The surface this binder covers is a helical face of the target with a short loop beside it. It mixes small and greasy side chains (alanine, leucine, valine, isoleucine) with many charged ones, chiefly arginine and aspartate. A binder here has to fill shallow nonpolar ground and answer the charges around it. The target is an FCD domain-containing protein from Paracoccus; FCD domains are best known as the ligand-sensing part of certain bacterial transcription regulators. The structures and the binding outcomes below are all computed, and plausible as they are, none has been measured.

Target sequence: MTSDPKTLLDLFEALAEIEALCATLAAQRARASDLRRLEDALRRMEVAAPPEYPQLNLDFHDRVCRMSRNGELARLACGLRHRLAPLRHVQLAHADRQERSMREHQALVDAIGVRDGPLAGSIMRAHQRIAMREVLFLHEPSAV

Starting binder, 87 residues: MDEFFLEYYGKYGASPKVVEEFLEALREFVIAYVSDDAEGLKKSYEKAAELLKKNPDLEFIKNFLSGRIYIAEEFGIDTSEFKKLVE

Folding the sequences together gives this model.
Amino acid sequence: MTSDPKTLLDLFEALAEIEALCATLAAQRARASDLRRLEDALRRMEVAAPPEYPQLNLDFHDRVCRMSRNGELARLACGLRHRLAPLRHVQLAHADRQERSMREHQALVDAIGVRDGPLAGSIMRAHQRIAMREVLFLHEPSAV
Amino acid sequence: MDEFFLEYYGKYGASPKVVEEFLEALREFVIAYVSDDAEGLKKSYEKAAELLKKNPDLEFIKNFLSGRIYIAEEFGIDTSEFKKLVE
Repeated sequence: MTSDPKTLLDLFEALAEIEALCATLAAQRARASDLRRLEDALRRMEVAAPPEYPQLNLDFHDRVCRMSRNGELARLACGLRHRLAPLRHVQLAHADRQERSMREHQALVDAIGVRDGPLAGSIMRAHQRIAMREVLFLHEPSAV
Repeated sequence: MDEFFLEYYGKYGASPKVVEEFLEALREFVIAYVSDDAEGLKKSYEKAAELLKKNPDLEFIKNFLSGRIYIAEEFGIDTSEFKKLVE
């Protein structure tokens, strides 16, 4: 993963917008069985040991994006998410960050559960922007 | 009511009216959470608790309350009575 700040910002912006759109569509298009599976994924994350959480986080986001019922959007999101995954794994290694992430995931699942597309999209976008700020903080170039 | 809601909540035996009341509370809870609105979050959580009292067999309401206690506590809500309700 490049440490170039501009490239990193562009990657996060693209991911945030595509995943926000996926979440919007997921809230509008999910079937009842999709929501049950998403809630199961969230429960697994809630009880996960801290080293397991980053991979479960990838799986959770992939599921949300697939629930959009748009395979092209899901594939684009998946590609961007995996390019950022090494940095996200470091950012998500701490239990306190996992707890904050869980609150945002719960809010997202709830917005999908009431089928509020705009709310789900805004929650996902905000969630990704929080992640961006945390990753950039961890990878800020050293001051000389 | 969207057939999605009837399919998802119907397996619990909930009437459409109870489902609508629950969804209203759930939506209000989420909006309050993302708006950092502690009073709104408390009101919506209490609304769901009252619905559970009227419908004690509806596990999805019980699961909502129990699964979000940590969010309610973050917003300074006293959850001691709600913990008893979802035991």

In the starting model, three binder helices and the loop before them touch the target. On helix 1, Phe4 sits against the target's Ala30, Arg31, Ala32, Leu35 and Arg115, while Tyr8 packs beside Ala32, Leu35 and Arg36 and hydrogen-bonds to Glu39. Helix 2 places Leu26, Val30 and Val34 along a nonpolar strip that includes the target's Val114, Leu119 and Ile123. Helix 4 brings Arg68, Tyr70, Ile71 and Glu74 to the region around the target's Arg103. This design is the first template, and each mutant is compared with the template of its moment.

The first mutant carries two helix 1 edits, Phe4 to Trp and Tyr8 to Leu. With both, this binder is predicted to grip the target much worse, and the template stays. The model gives no dependable placement for the new side chains. A bulkier ring at 4 and the loss of a polar aromatic at 8 may both disturb a close fit, but the pair cannot be separated here.

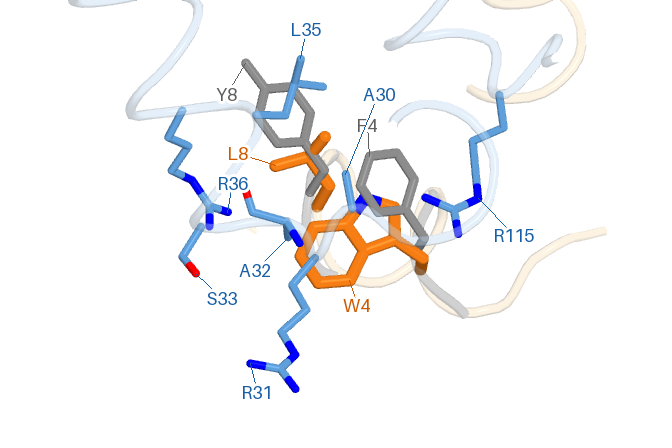
Phe4 to Trp and Tyr8 to Leu laid onto the earlier design's pose, with the old side chains gray, the new ones orange and target residues including Ala32, Leu35 and Arg36 blue. These views use one predicted model apiece and draw its polar contacts as dashes; the discussion ignores those that don't recur across predictions.

The next mutant moves to helix 4, with Arg68 to His and Glu74 to Ala. According to the structural model, this pair greatly decreases predicted binding to the target, so the template is kept. In the template, Arg68 forms a salt bridge with the target's Asp110 and Glu74 forms one with the target's Arg103. The edits probably weaken both charge pairings, though the mutant's own contacts cannot be read with confidence.

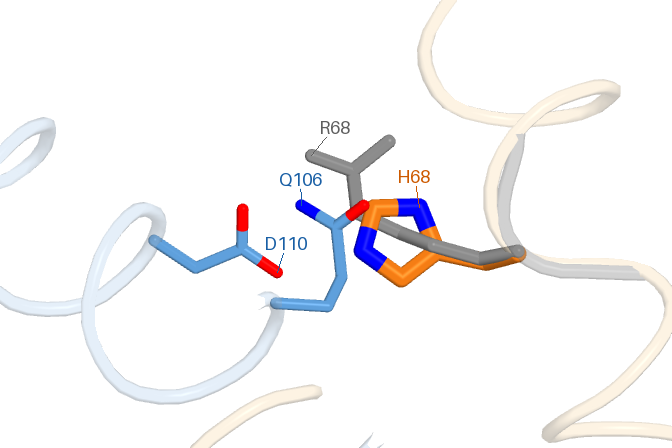
Arg68 to His laid onto the earlier design's pose, near the target's Gln106 and Asp110.

Now Phe4 to Gln is paired with Val30 to Ile on helix 2. With these edits in place, the target is engaged much worse than by the template, as far as the model predicts, and neither edit is carried forward. Phe4 covers nonpolar ground around the target's Ala32 and Leu35, where a polar, non-aromatic Gln is likely a poor substitute. Val30, which packs on the target's Asp110 and Leu119, changes at the same time, so the loss cannot be assigned.

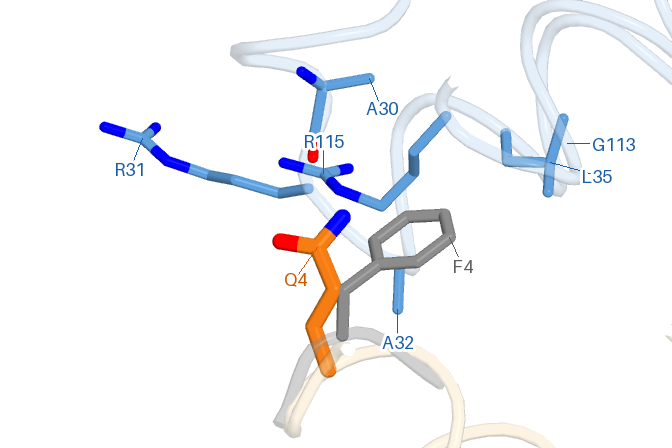
Phe4 to Gln laid onto the earlier design's pose, near target residues including Ala30, Ala32, Leu35 and Arg115.

Leu6 to Lys and Val30 to Leu in the binder: likely a much poorer binder than the template, by prediction, and the template stands. Leu6 has no steady contact with the target, so its role may lie within the binder itself, where a charged Lys could be unwelcome. Val30 does touch the target, and Leu is larger. The model does not settle the mutant's pose, and the two effects remain mixed.

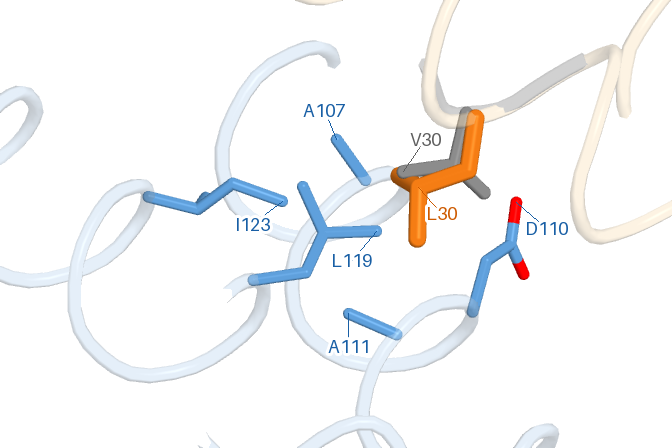
Val30 to Leu laid onto the earlier design's pose, near target residues including Asp110, Leu119 and Ile123.

A single edit follows, Glu7 to Ser on helix 1. With it, this binder is expected to grip the target much worse, and the template is unchanged. Glu7 packs on the target's Ala32, and its backbone hydrogen-bonds to the target's Arg36. Ser is shorter and uncharged, so it probably offers less on this arginine-rich side. Without a reliable pose for the mutant, that remains a guess.

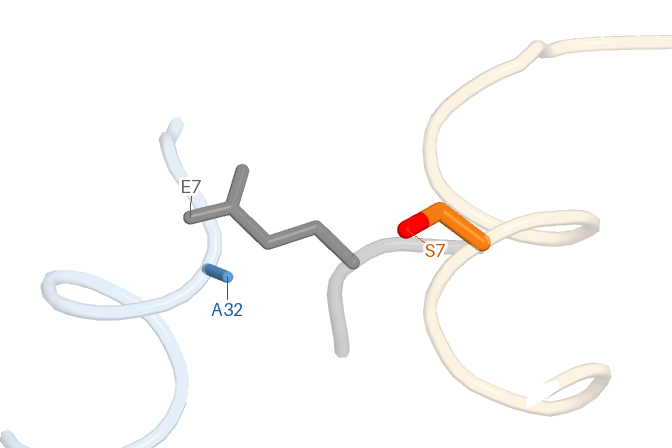
Glu7 to Ser, near the target's Ala32.

Two neighbours on helix 1 change together in the next mutant, Tyr8 to Glu and Lys11 to Asp. According to the structural model, the pair greatly decreases predicted binding to the target, and the template remains. Lys11 lies close to the target's Arg36, a like charge, so a negative residue there looks sensible on paper. But Glu at 8 also replaces an aromatic ring and brings negative charge towards the target's Glu39, which may be costly. The pair says nothing certain about position 11 alone.

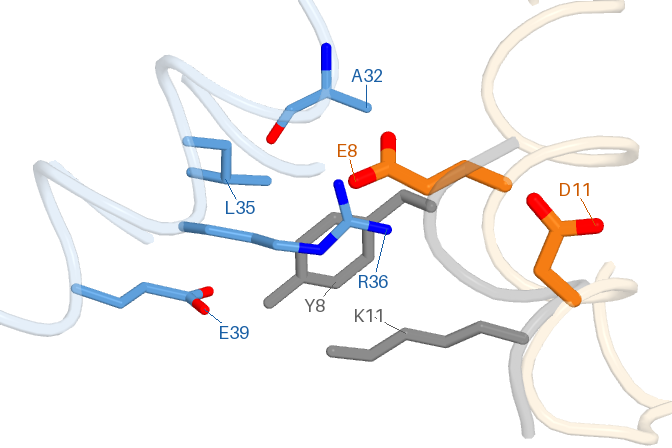
Tyr8 to Glu and Lys11 to Asp laid onto the earlier design's pose, near the target's Ala32, Leu35, Arg36 and Glu39.

On helix 2, Val30 to Leu returns, this time with Tyr33 to Lys. With both in place, the target is predicted to be engaged much worse than by the template, which therefore stays. Tyr33 packs on the target's Arg103 and Ala107. Lys gives up the aromatic ring and sets a positive charge near that arginine, a likely source of repulsion. Val30 to Leu has now appeared in two poor pairs, but never by itself.

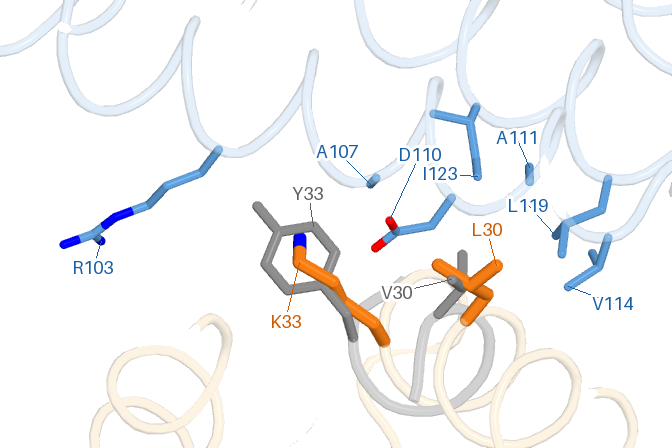
Val30 to Leu and Tyr33 to Lys, near target residues including Arg103, Ala107, Asp110 and Leu119.

Phe4 to Tyr and Phe5 to Val in the binder: likely a much poorer binder than the template, in the model's estimate, and both edits are dropped. Phe5 packs on the target's Val114 and Arg115, and Val covers less surface than a ring. Tyr at 4 keeps the ring but adds a polar hydroxyl. Either change could matter, and the uncertain pose does not help to choose between them.

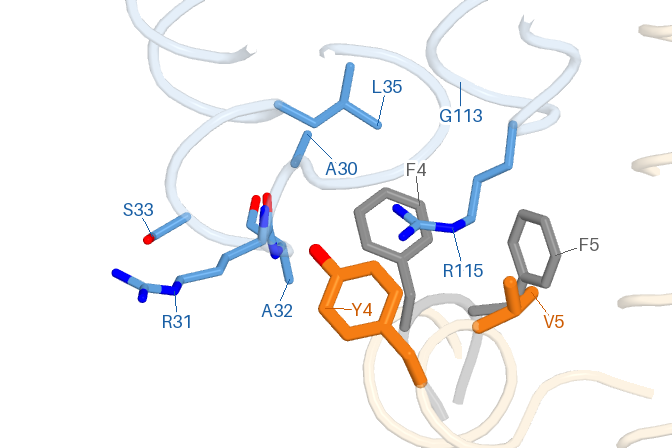
Phe4 to Tyr and Phe5 to Val laid onto the earlier design's pose, near target residues including Ala32, Leu35, Gly113 and Arg115.

The next mutant joins the loop edit Asp2 to Asn with Val34 to Phe on helix 2. With these, this binder is predicted to grip the target much worse, and the template holds. Asp2 forms a salt bridge with the target's Arg115, which neutral Asn cannot keep. Val34 packs on the target's Ile123, where Phe may be too large. The two explanations are not separated.

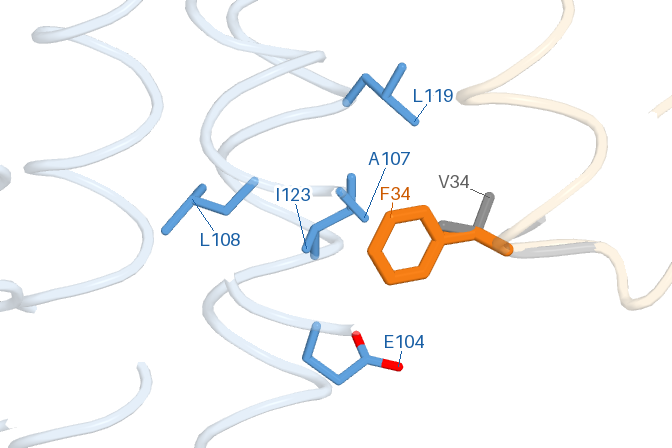
Val34 to Phe laid onto the earlier design's pose, near target residues including Ala107, Leu119 and Ile123.

Helix 4 comes up again with Tyr70 to Phe and Glu74 to Gln. According to the structural model, the pair greatly decreases predicted binding to the target, so the template is kept. This time the contacts can be read. Phe70 still packs on the target's Arg103 but loses the hydrogen bond that Tyr70 makes to the backbone of Met102. Gln74 hydrogen-bonds to Arg103 in place of a salt bridge. Both positions lose a polar or charged interaction, which may contribute, though so large a drop is not fully explained.

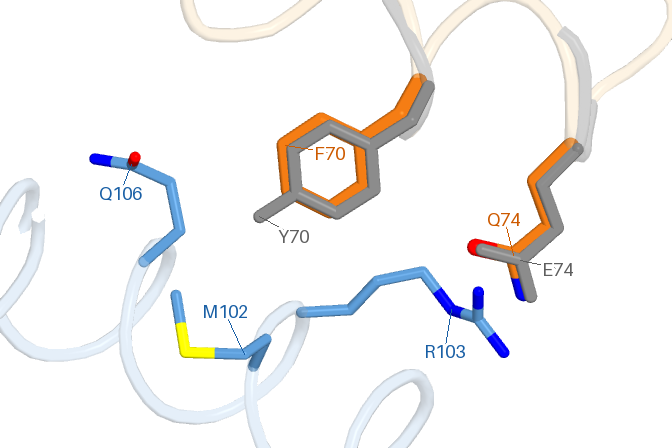
Tyr70 to Phe and Glu74 to Gln, near the target's Met102, Arg103 and Gln106.

Tyr8 to Val is tested alone. With this edit in place, the target is engaged much worse than by the template, according to the prediction, and Tyr8 is retained. Val8 still packs on the target's Ala32 and Leu35, but its contact with Arg36 and the hydrogen bond to Glu39 are gone. Binder Lys11 also stops packing on Arg36. The likely reason is that Val is too small and too nonpolar to do all that Tyr does.

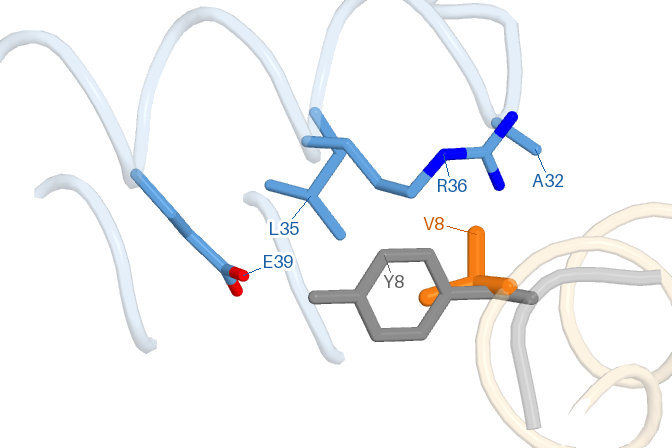
Tyr8 to Val, near the target's Ala32, Leu35, Arg36 and Glu39.

Phe4 to Tyr now stands by itself, without the Phe5 edit. Phe4 to Tyr in the binder: likely a much poorer binder than the template, as modelled, and Phe4 stays. This single edit is therefore enough for a large predicted loss. The added hydroxyl probably sits badly in a mostly nonpolar contact, although the mutant's pose is not secure enough to show it.

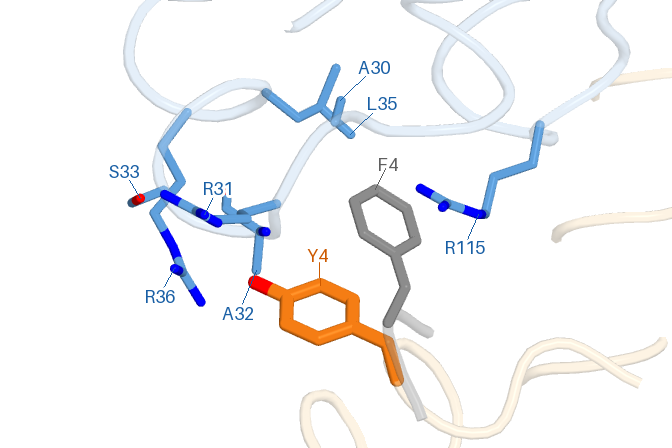
Phe4 to Tyr laid onto the earlier design's pose, near target residues including Ala30, Ala32, Leu35 and Arg115.

Lys11 to Glu is also a single edit. With it, this binder is predicted to grip the target much better, and the mutant becomes the new template. Lys11 sits close to the target's Arg36, positive beside positive. Glu11 forms a salt bridge with that same arginine. Replacing repulsion with attraction is the natural inference, and it seems to outweigh the loss of Glu7's backbone hydrogen bond to Arg36.

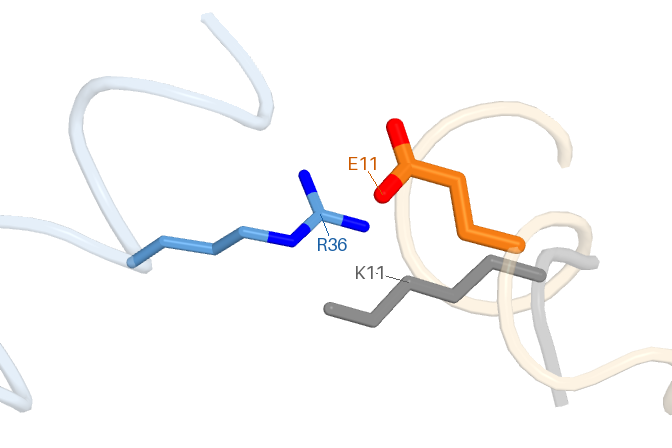
Lys11 to Glu, near the target's Arg36.

From this new template, Glu11 to Tyr tries an aromatic at the same position. According to the structural model, the edit decreases predicted binding to the target, and Glu11 stays. Tyr11 packs on the target's Arg36 but has no negative charge, so the salt bridge is lost. Packing alone is probably a weaker answer to this arginine.

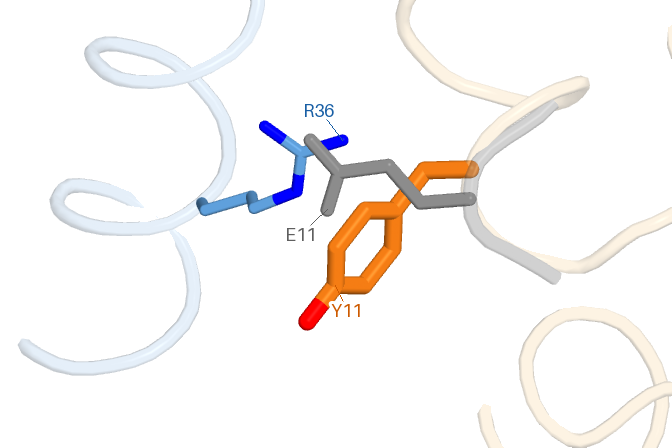
Glu11 to Tyr, near the target's Arg36.

The next mutant combines Glu7 to Asp with Tyr70 to Phe. With both in place, the target is predicted to be engaged better than by the template, and both edits are carried forward. Asp7 shows a backbone hydrogen bond to the target's Arg36, the contact that Glu7 had lost, though it no longer packs on Ala32. Phe70 keeps its packing on the target's Met102 and Arg103 but gives up Tyr70's hydrogen bond to the Met102 backbone. The regained bond may help, but the gain belongs to the pair.

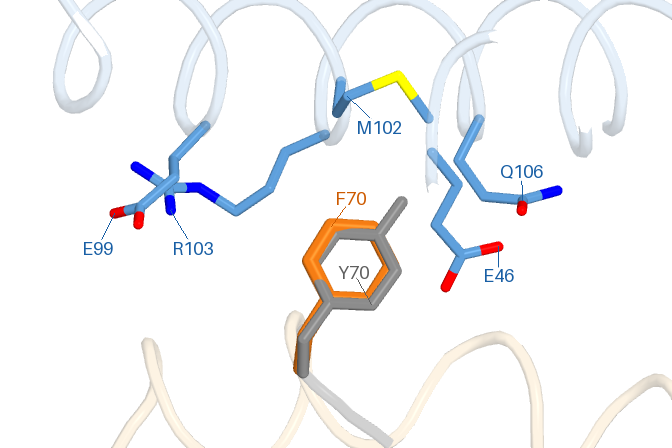
Tyr70 to Phe, near target residues including Glu99, Met102, Arg103 and Gln106.

Leu23 to Val and Arg27 to Glu in the binder: likely a much poorer binder than the template, on the model's prediction, and neither is kept. Val23 packs on the target's Val114, where Leu23 makes only a marginal contact. Arg27, however, has a salt bridge with the target's Asp116, and Glu27 puts like charge there instead. That repulsion is a probable contributor, but several contacts shift elsewhere and the edits are not isolated.

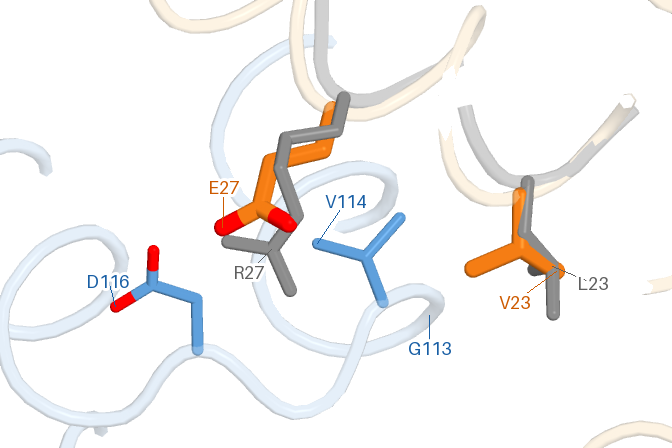
Leu23 to Val and Arg27 to Glu, near the target's Gly113, Val114 and Asp116.

Leu23 to Ile leaves Arg27 alone. With this edit, this binder is predicted to grip the target worse, and Leu23 remains. Ile23 does pack on the target's Val114, and Asp2 gains packing on Arg115. Against that, Asp7 loses its backbone hydrogen bond to Arg36 and Phe70 its packing on Met102. The local gain perhaps costs more at a distance, but the contacts do not show why.

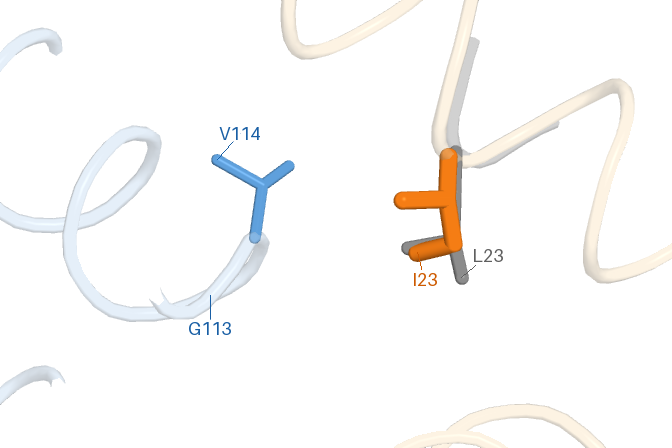
Leu23 to Ile, near the target's Gly113 and Val114.

Leu26 to Val on helix 2 is joined by Glu74 to Ala on helix 4. According to the structural model, the pair increases predicted binding to the target, and the mutant becomes the template. Val26 packs on the target's Asp110 and Val114 just as Leu26 does. Ala74 still packs on Arg103 but loses the salt bridge. Binder Val34 gains packing on the target's Leu119, which may help. The contacts do not fully explain the gain, and neither edit can claim it.

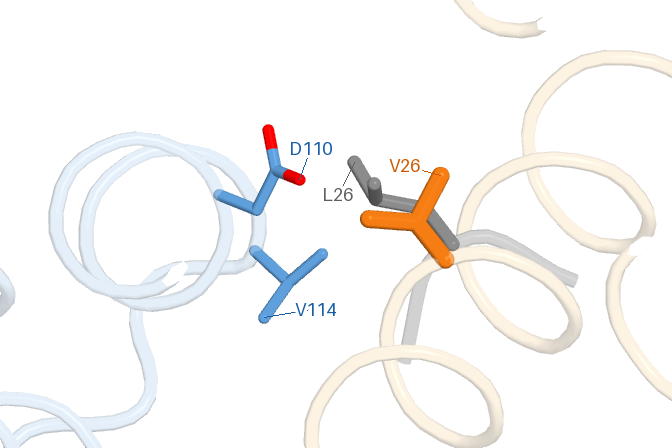
Leu26 to Val, near the target's Asp110 and Val114.

This mutant is the overall best, predicted to bind much better than the starting design. It carries five edits: Glu7 to Asp, Lys11 to Glu, Leu26 to Val, Tyr70 to Phe and Glu74 to Ala.

Final binder: MDEFFLDYYGEYGASPKVVEEFLEAVREFVIAYVSDDAEGLKKSYEKAAELLKKNPDLEFIKNFLSGRIFIAEAFGIDTSEFKKLVE

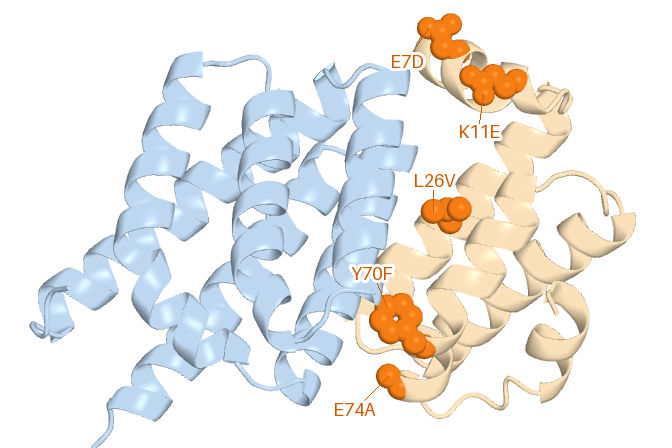
The whole final complex, with the target pale blue, the binder pale orange and the side chains that differ from the start shown as orange spheres.

What does this target want from a binder? The predictions favor an exact aromatic pair on helix 1. Position 4 wants Phe against the target's Ala30, Ala32 and Leu35: Tyr alone is predicted to be much worse, and Trp and Gln also fail, though each in company with another edit. Position 8 wants Tyr, which combines packing with a hydrogen bond to the target's Glu39; Val alone is predicted to lose much of the binding.

Position 11 gives the clearest charge lesson. Facing the target's Arg36, Glu is favored over both Lys and Tyr. Asp was seen only beside an edit at Tyr8, so it remains open. At position 7, Ser is disfavored, while Asp is accepted in a favorable pair.

On helix 2, the predictions favor keeping Arg27 opposite the target's Asp116, and Leu23 over Ile. Val is accepted at 26 and kept at 30, where Leu and Ile appear only in poor pairs. Tyr33 and Val34 are likewise best left alone, on similarly mixed evidence. The same caution covers Asp2 and Arg68, whose salt bridges with the target's Arg115 and Asp110 look worth keeping.

On helix 4, context matters. Phe70 appears in one poor pair and one good one, and so does Ala74, so neither the Tyr70 hydrogen bond nor the Glu74 salt bridge looks indispensable. Above all, avoid setting like charge against the target's Arg36 or Asp116, and avoid treating one aromatic as a stand-in for another at position 4.